Q: The target is a DUF1285 domain-containing protein from Alphaproteobacteria: MTDLLSLAADLSAARDDAPLPVERWNPERCGAMDLVIRADGTWVHEGRPIARSALVRLFSRVLRRDEGGFVLVTPAEKLEIEVEDAPFLAVDVDRTEAGYAFRTNVGDVVTAGPDHPLTVRPSEAAGTEVAYVLVRGGLEARLSRAVWFRLLEEEAQTEEDGTVFVESGGTRFVLGRTT

The starting nanobody, numbered sequentially along its chain, is: QVQLQESGGGLVQAGGSLRLSCAASGNLSDYAIFGWYRQAPGKERELVASIFLLGLTAYADSVKGRFTISRDNAKNTVYLQMNSLKPEDTAVYYCAAILLYGDDDDDDDDLEFDYWGQGTQVTVSS

This is the structural model for those sequences.
């Protein structure tokens, strides 16, 4: 137990919520893992959900977006995985003085702004437009339906021309149009 | 059912080497973490080495530079190479594992080793 926490702490050695330096790791051992991160945020290994949230949070710290897709990577090994839409799911949003803080299913919290842009675009996996927030290192969180609905109904403003938007982190983010 | 079986223990002179093996049922890819624990008489069980699915390893300070944990996926076996053995390394050594799959608990902040072998005795004579 203590040693497991020590291992997790080593992976999270960067303080102040900074990401691990996964971009620096180029291990010689490469392979693939039968792991799918579903659009709903479920991690599925060899067709079986990984229900232990502590393991999902641990693995999420070593997730990296590479040119050809997503990997789990450490200084020792790199394993290719599959991501259906986005690697994270934003499951909550809070209004703060700095803007809108999104919390992911793996425990990240980011405030939408210039460093964490909020984007709406078509998703092949959903067959419709979906909202995303950039979390870290090219890794995005898809907004859950509940978070999206709350943002639209409780926070969004509409301009005279029908543009629907929110302001966060000193930046305006367009969510859609009424017409 | 998960089964872990240790082997390779024995009597060795100080300065010598032993390699412990832990044969695991199923595929090693089903396991998130393996650990080697030891327990000397009258002492509490302590973790001496661990290996994570992605190849990261960790060691107790007392064994760093002398012990090496490794795995062989083809043989479904995890190893502990013990070099420069000292009398204080005398203990029963246990293999332990955490599976990727577990209970459907919601927010489990702690990870505990789920499965344990029966142990193998290592005795280092002076």
């Amino acid at each position: 137990m203590t040693d497991l926490l020590s291992l997790a702490a080593d992976l999270s050695a960067a303080r102040d919520d900074a990401p691990l330096p996964v971009e620096r790791w180029n291990p010689e051992r490469c392979g693939a893992m039968d792991l799918v991160i579903r659009a709903d945020g479920t991690w599925v290994h060899e067709g079986r959900p990984i229900a232990r949230s502590a393991l999902v949070r641990l693995f999420s710290r070593v997730l990296r977006r590479d040119e050809g897709g997503f990997v789990l990577v450490t200084p020792a090994e790199k394993l290719e995985i599959e991501v259906e839409d986005a690697p994270f799911l934003a499951v909550d949003v809070d209004r703060t003085e700095a803007g809108y803080a999104f919390r992911t299913n793996v425990g990240d919290v980011v405030t939408a702004g210039p460093d964490h842009p909020l984007t709406v675009r078509p998703s092949e996996a959903a067959g419709t437009e979906v909202a995303y927030v950039l979390v870290r290192g090219g890794l995005e969180a898809r907004l859950s339906r509940a978070v999206w609905f709350r943002l639209l109904e409780e926070e969004a403003q509409t301009e005279e021309d029908g543009t629907v938007f929110v302001e966060s982190g000193g930046t305006r983010f367009v969510l859609g149009r009424t017409t | 059912q998960v089964q872990l079986q240790e082997s390779g223990g024995g009597l060795v002179q100080a300065g010598g080497s032993l390699r412990l093996s832990c044969a695991a049922s199923g595929n090693l890819s089903d396991y998130a973490i393996f650990g080697w624990y030891r327990q000397a008489p009258g002492k509490e069980r302590e973790l001496v080495a661990s290996i994570f699915l992605l190849g990261l390893t960790a060691y107790a300070d007392s064994v760093k530079g002398r012990f090496t944990i490794s795995r062989d996926n083809a043989k479904n076996t995890v190893y502990l190479q013990m070099n420069s053995l000292k009398p204080e390394d005398t203990a029963v050594y246990y293999c332990a594992a955490i599976l990727l799959y577990g209970d459907d608990d919601d927010d489990d902040d702690d990870l505990e080793f789920d499965y344990w072998g029966q142990g193998t005795q290592v005795t280092v004579s002076s």

A: All structures and binding effects discussed here are computed, not measured.

Q: Does I98F, in CDR3, weaken or strengthen the binder's grip?

A: Neither, the predicted grip is essentially unchanged. Isoleucine rests against target L4, whereas phenylalanine reaches target R52 and L55, and binder L111 loses L55. This looks like an exchange of contacts without net gain, and I98 stays.

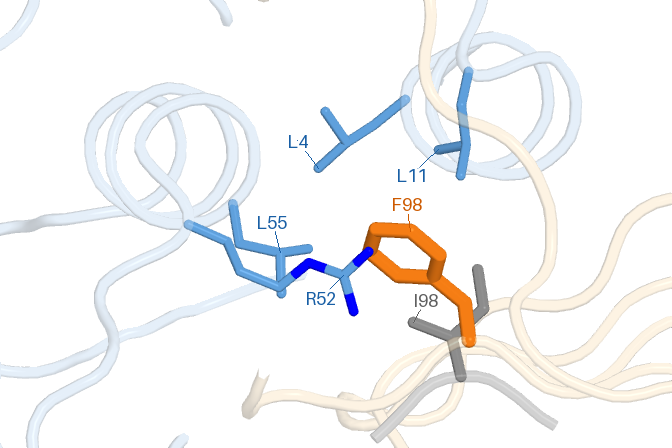
I98F near target L4, R52 and L55, with the old side chain gray, the new one orange and target residues blue. Each close-up shows one of several predicted models, with close polar atoms joined by dashes; the text goes by what most predictions agree on, which may be fewer bonds.

Q: How does S29Y, in CDR1, fare against the parent sequence?

A: About equally, by prediction. Serine only grazes target H45 and E46, and tyrosine likewise skims H45, E77 and L79. The ring finds no close partner, and S29 stays.

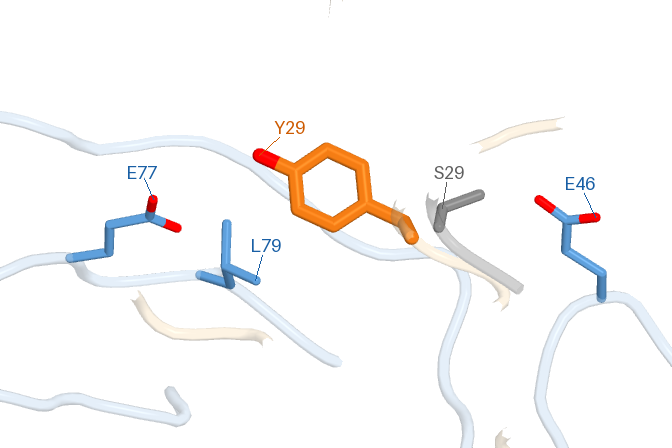
S29Y with target E46, E77 and L79.

Q: Does L54P, in CDR2, push affinity up or down?

A: Up, as modelled, so it enters the parent sequence. Leucine lies against target F59, L72, T74 and L79. Proline gives up that packing and meets target E77, while keeping the backbone hydrogen bond to T74. Its ring may hold the loop in a suitable shape, making rigidity worth more than bulk.

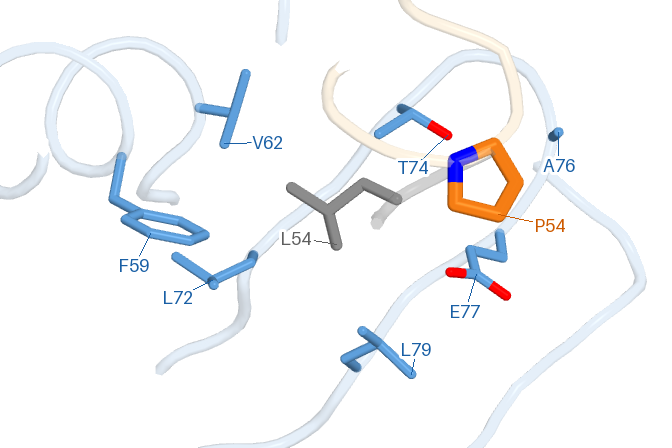
L54P with target F59, L72, T74, E77 and L79.

Q: Would L53I+P54L+G102D+L111V, spanning CDR2 and CDR3, bind more weakly or more strongly?

A: More weakly, the predictions say, and the set is dropped. The binder repositions, and its D102 forms a salt bridge with target R52. However, I53 loses target T74, and the shorter V111 gives up leucine's packing against target L4, A54 and L55. Undoing the helpful proline plausibly costs something too, but no change is isolated here.

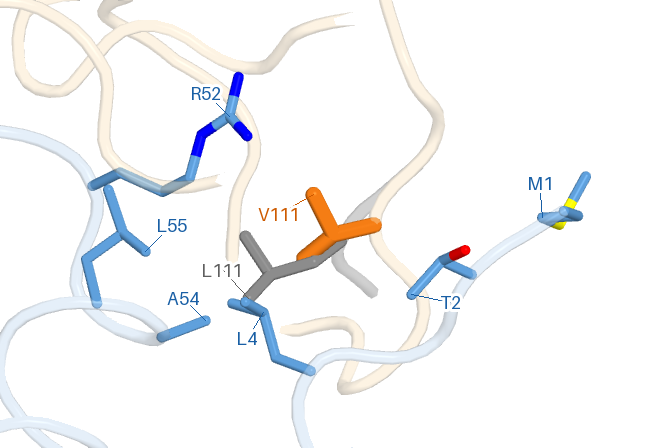
L111V with target L4, R52, A54 and L55.

Q: What does D114Q, in CDR3, do to the grip?

A: Essentially nothing in the model, so D114 remains. Aspartate forms a salt bridge with target R52, which neutral glutamine merely brushes. The charge pair seems dispensable, perhaps because water competes for both partners.

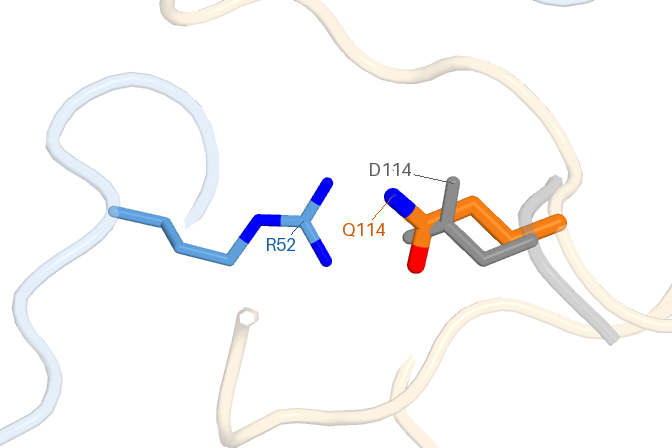
D114Q with target R52.

Q: How does L56Y, in CDR2, compare with the parent sequence?

A: It is predicted to fare better and is carried forward. Leucine contacts target T74, while tyrosine, with the binder settling differently, reaches L7, L58 and V62. The broad ring probably covers more of this hydrophobic helical surface.

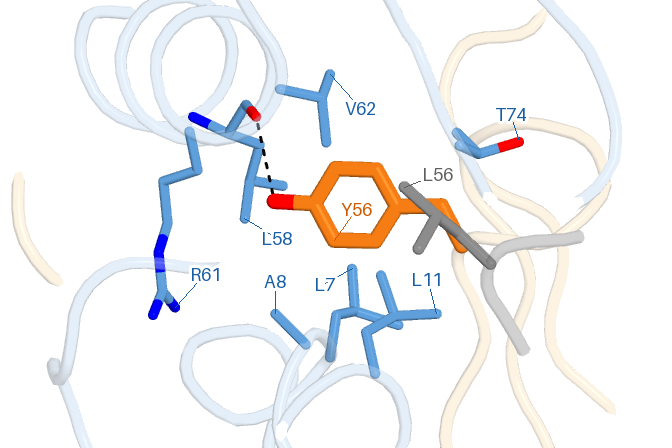
L56Y with target L7, L58, V62 and T74.

Q: Which way does F113L, in CDR3, move affinity?

A: Down, as computed, so F113 is kept. Both side chains touch target L4, but the binder shifts, bringing its I33 and S50 against target L7. Those added contacts don't explain the decline; the larger ring may support a better seating.

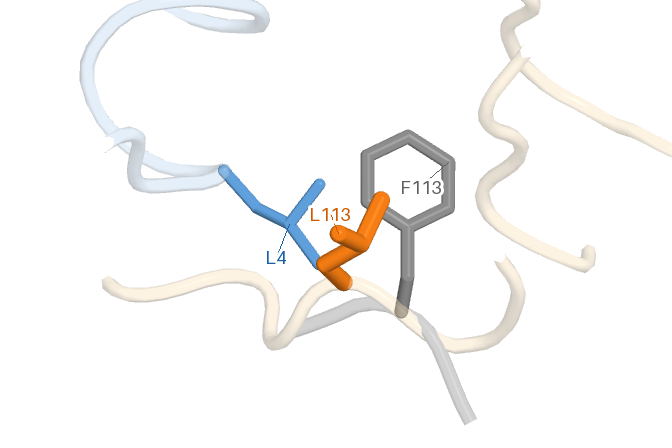
F113L with target L4.

Q: Would G55A+T57V+A58I+Y101F, in CDR2 and CDR3, be a weaker or stronger binder?

A: Weaker, by prediction, and none of it is retained. Binder A55 gains backbone hydrogen bonds to target T74 and E77, I58 reaches target L11, and V57 has no lasting partner. Without the hydroxyl, F101 still lies against target H45 and R48 but no longer hydrogen-bonds to H45. Binder Y56 also leaves target L58 and V62. Either loss could matter, and the blame can't be assigned.

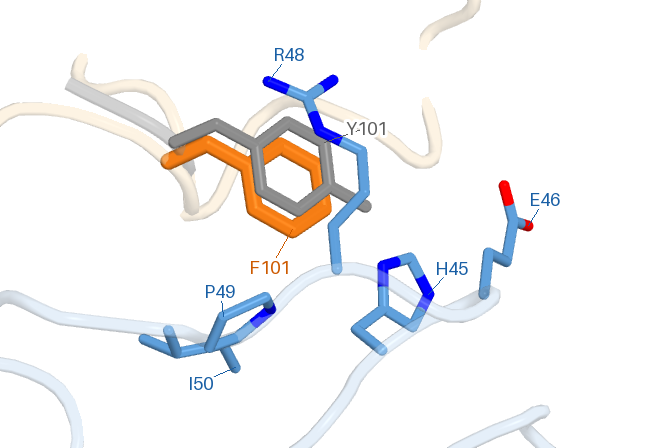
Y101F with target H45 and R48.

Q: Does D104S, in CDR3, loosen or tighten the hold?

A: The modelled hold is about the same, and D104 stays. Aspartate leans on target A51, while serine makes no persistent contact, suggesting that this spot contributes little.

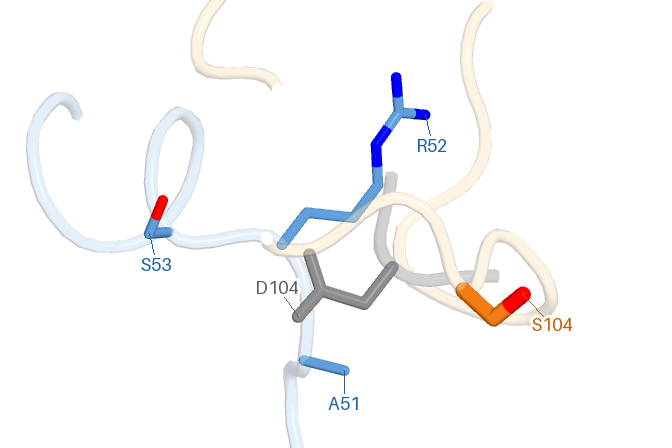
D104S with target A51, R52 and S53.

Q: How does Y56Q, in CDR2, fare?

A: Worse in the predictions, so tyrosine remains. Glutamine sits by target L11 and T74 instead of L7, L58 and V62. With leucine also trailing tyrosine, the position appears to favor a large aromatic side chain.

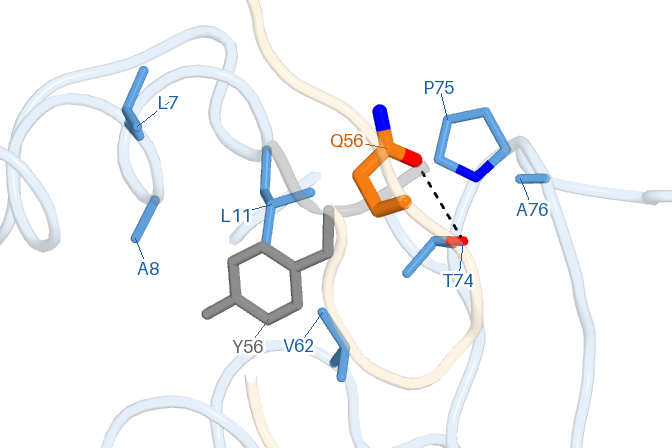
Y56Q with target L7, L11, V62 and T74.

Q: Does Y101W, in CDR3, raise or lower affinity?

A: It lowers the computed affinity and is set aside. Tryptophan keeps target R48 but loses tyrosine's packing and hydrogen bonds with H45, and binder Y56 slips off target L58 and V62. The bulkier ring may fit poorly and disturb the wider interface.

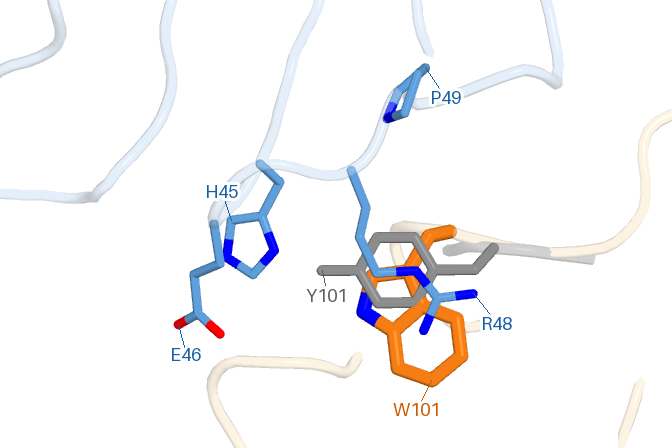
Y101W with target H45 and R48.

Q: Would S29P, in CDR1, bind less tightly or more tightly?

A: Less tightly is the expectation, so serine stays. Both residues only skirt target H45 and E46, but the binder moves and its L111 loses target L4. Since tyrosine is tolerated here, proline's backbone restriction is the likelier problem.

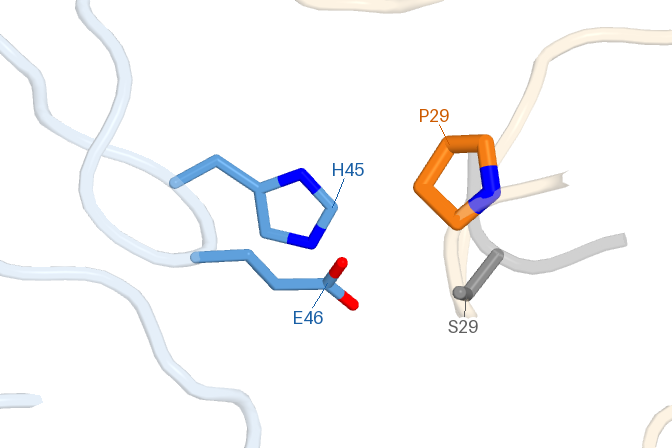
S29P with target H45 and E46.

Q: Does F52L+L53S+L100F+Y101S, across CDR2 and CDR3, weaken or strengthen the grip?

A: It strengthens the predicted grip, and the whole set joins the parent sequence. Binder L52 keeps target L58 and F59 and adds L11, while F100 keeps target H45, I50 and F59 and adds M33. The serines make only glancing contact, giving up T74 and the H45 hydrogen bonds on the target.

The binder reseats, with its A32 and I33 meeting target F59 and its S29 backbone bonding to target H45, though Y56 leaves target L58 and V62. Smaller neighbors may let the hydrophobic core fit more closely, but no single change can be credited. Y101's hydrogen bonds appear dispensable in this setting.

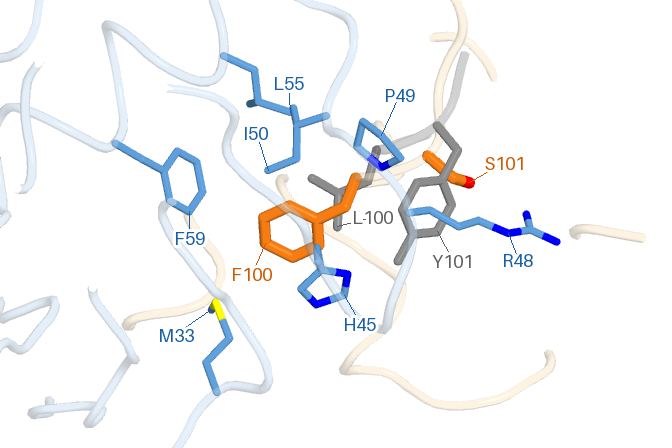
L100F and Y101S with target M33, H45, R48, I50 and F59.

Q: How does P54R, in CDR2, measure up to the parent sequence?

A: It fares worse in the model, so proline stays. Arginine keeps the backbone bond to target T74 and forms a salt bridge with E77, but loses proline's present packing against F59 and T74. Binder I33 also leaves target F59, and Y56 loses its hydrogen bond to target D10. As with leucine, a more flexible residue may hold the loop less well.

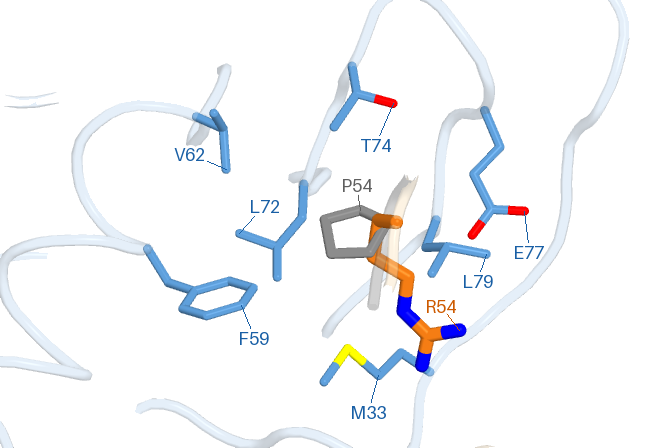
P54R with target F59, T74, E77 and L79.

Q: Does A58M, in CDR2, send affinity up or down?

A: Neither direction, as predicted, and A58 remains. Methionine touches the same target L7 and A8. Binder L47 gains target D3, but Y56 loses target D10 and D103 loses its backbone bond to target R52. The extra length seems to buy nothing overall.

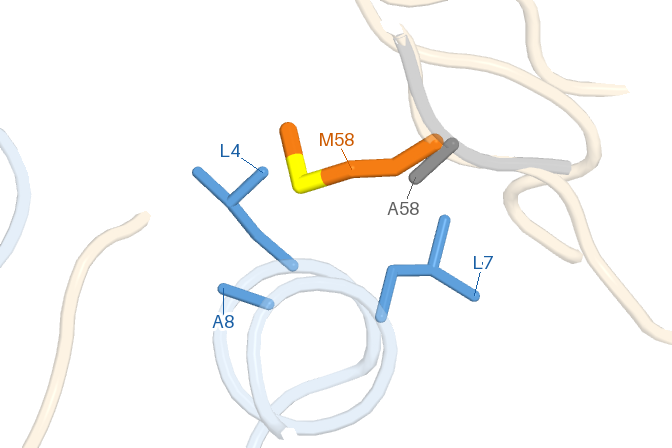
A58M with target L7 and A8.

Q: Which design comes out best overall?

A: The one carrying F52L+L53S+L54P+L56Y+L100F+Y101S, predicted to bind far better than the start, with a confidently modelled interface: QVQLQESGGGLVQAGGSLRLSCAASGNLSDYAIFGWYRQAPGKERELVASILSPGYTAYADSVKGRFTISRDNAKNTVYLQMNSLKPEDTAVYYCAAILFSGDDDDDDDDLEFDYWGQGTQVTVSS

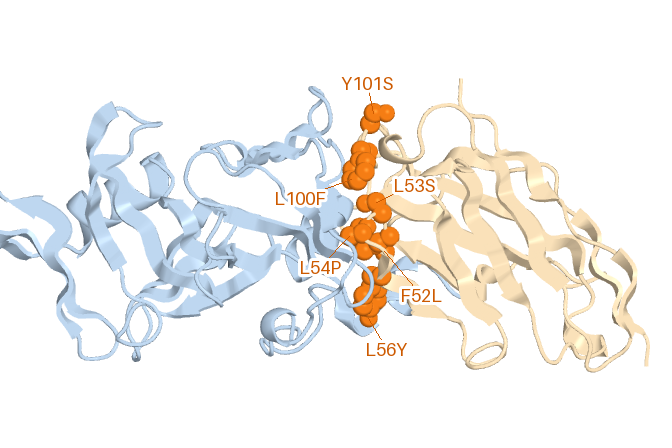
The final complex, with the target pale blue, the binder pale orange and side chains differing from the start as orange spheres.

Q: What does this target want from a binder?

A: The predictions favor hydrophobic coverage of its helices. Binder A32, I33, L52, P54 and F100 gather around target F59, while I33, L47, L111 and F113 cover target L4. The preferred CDR2 has proline at 54, its backbone bonded to target T74, and tyrosine at 56, which ends up against target L11 and T74 and hydrogen-bonded to D10. Phenylalanine beats leucine at 113. Leucine at 52, phenylalanine at 100 and small serines at 53 and 101 are supported only as a group.

Acidic CDR3 residues pair with target R52 and R57, but removing the charge at binder 104 or 114 makes little predicted difference, as does extra bulk at 58 or 98. In the backgrounds tried, the predictions argue against proline at binder 29, leucine or glutamine at 56, tryptophan at 101, and trading the proline at 54 for arginine's salt bridge.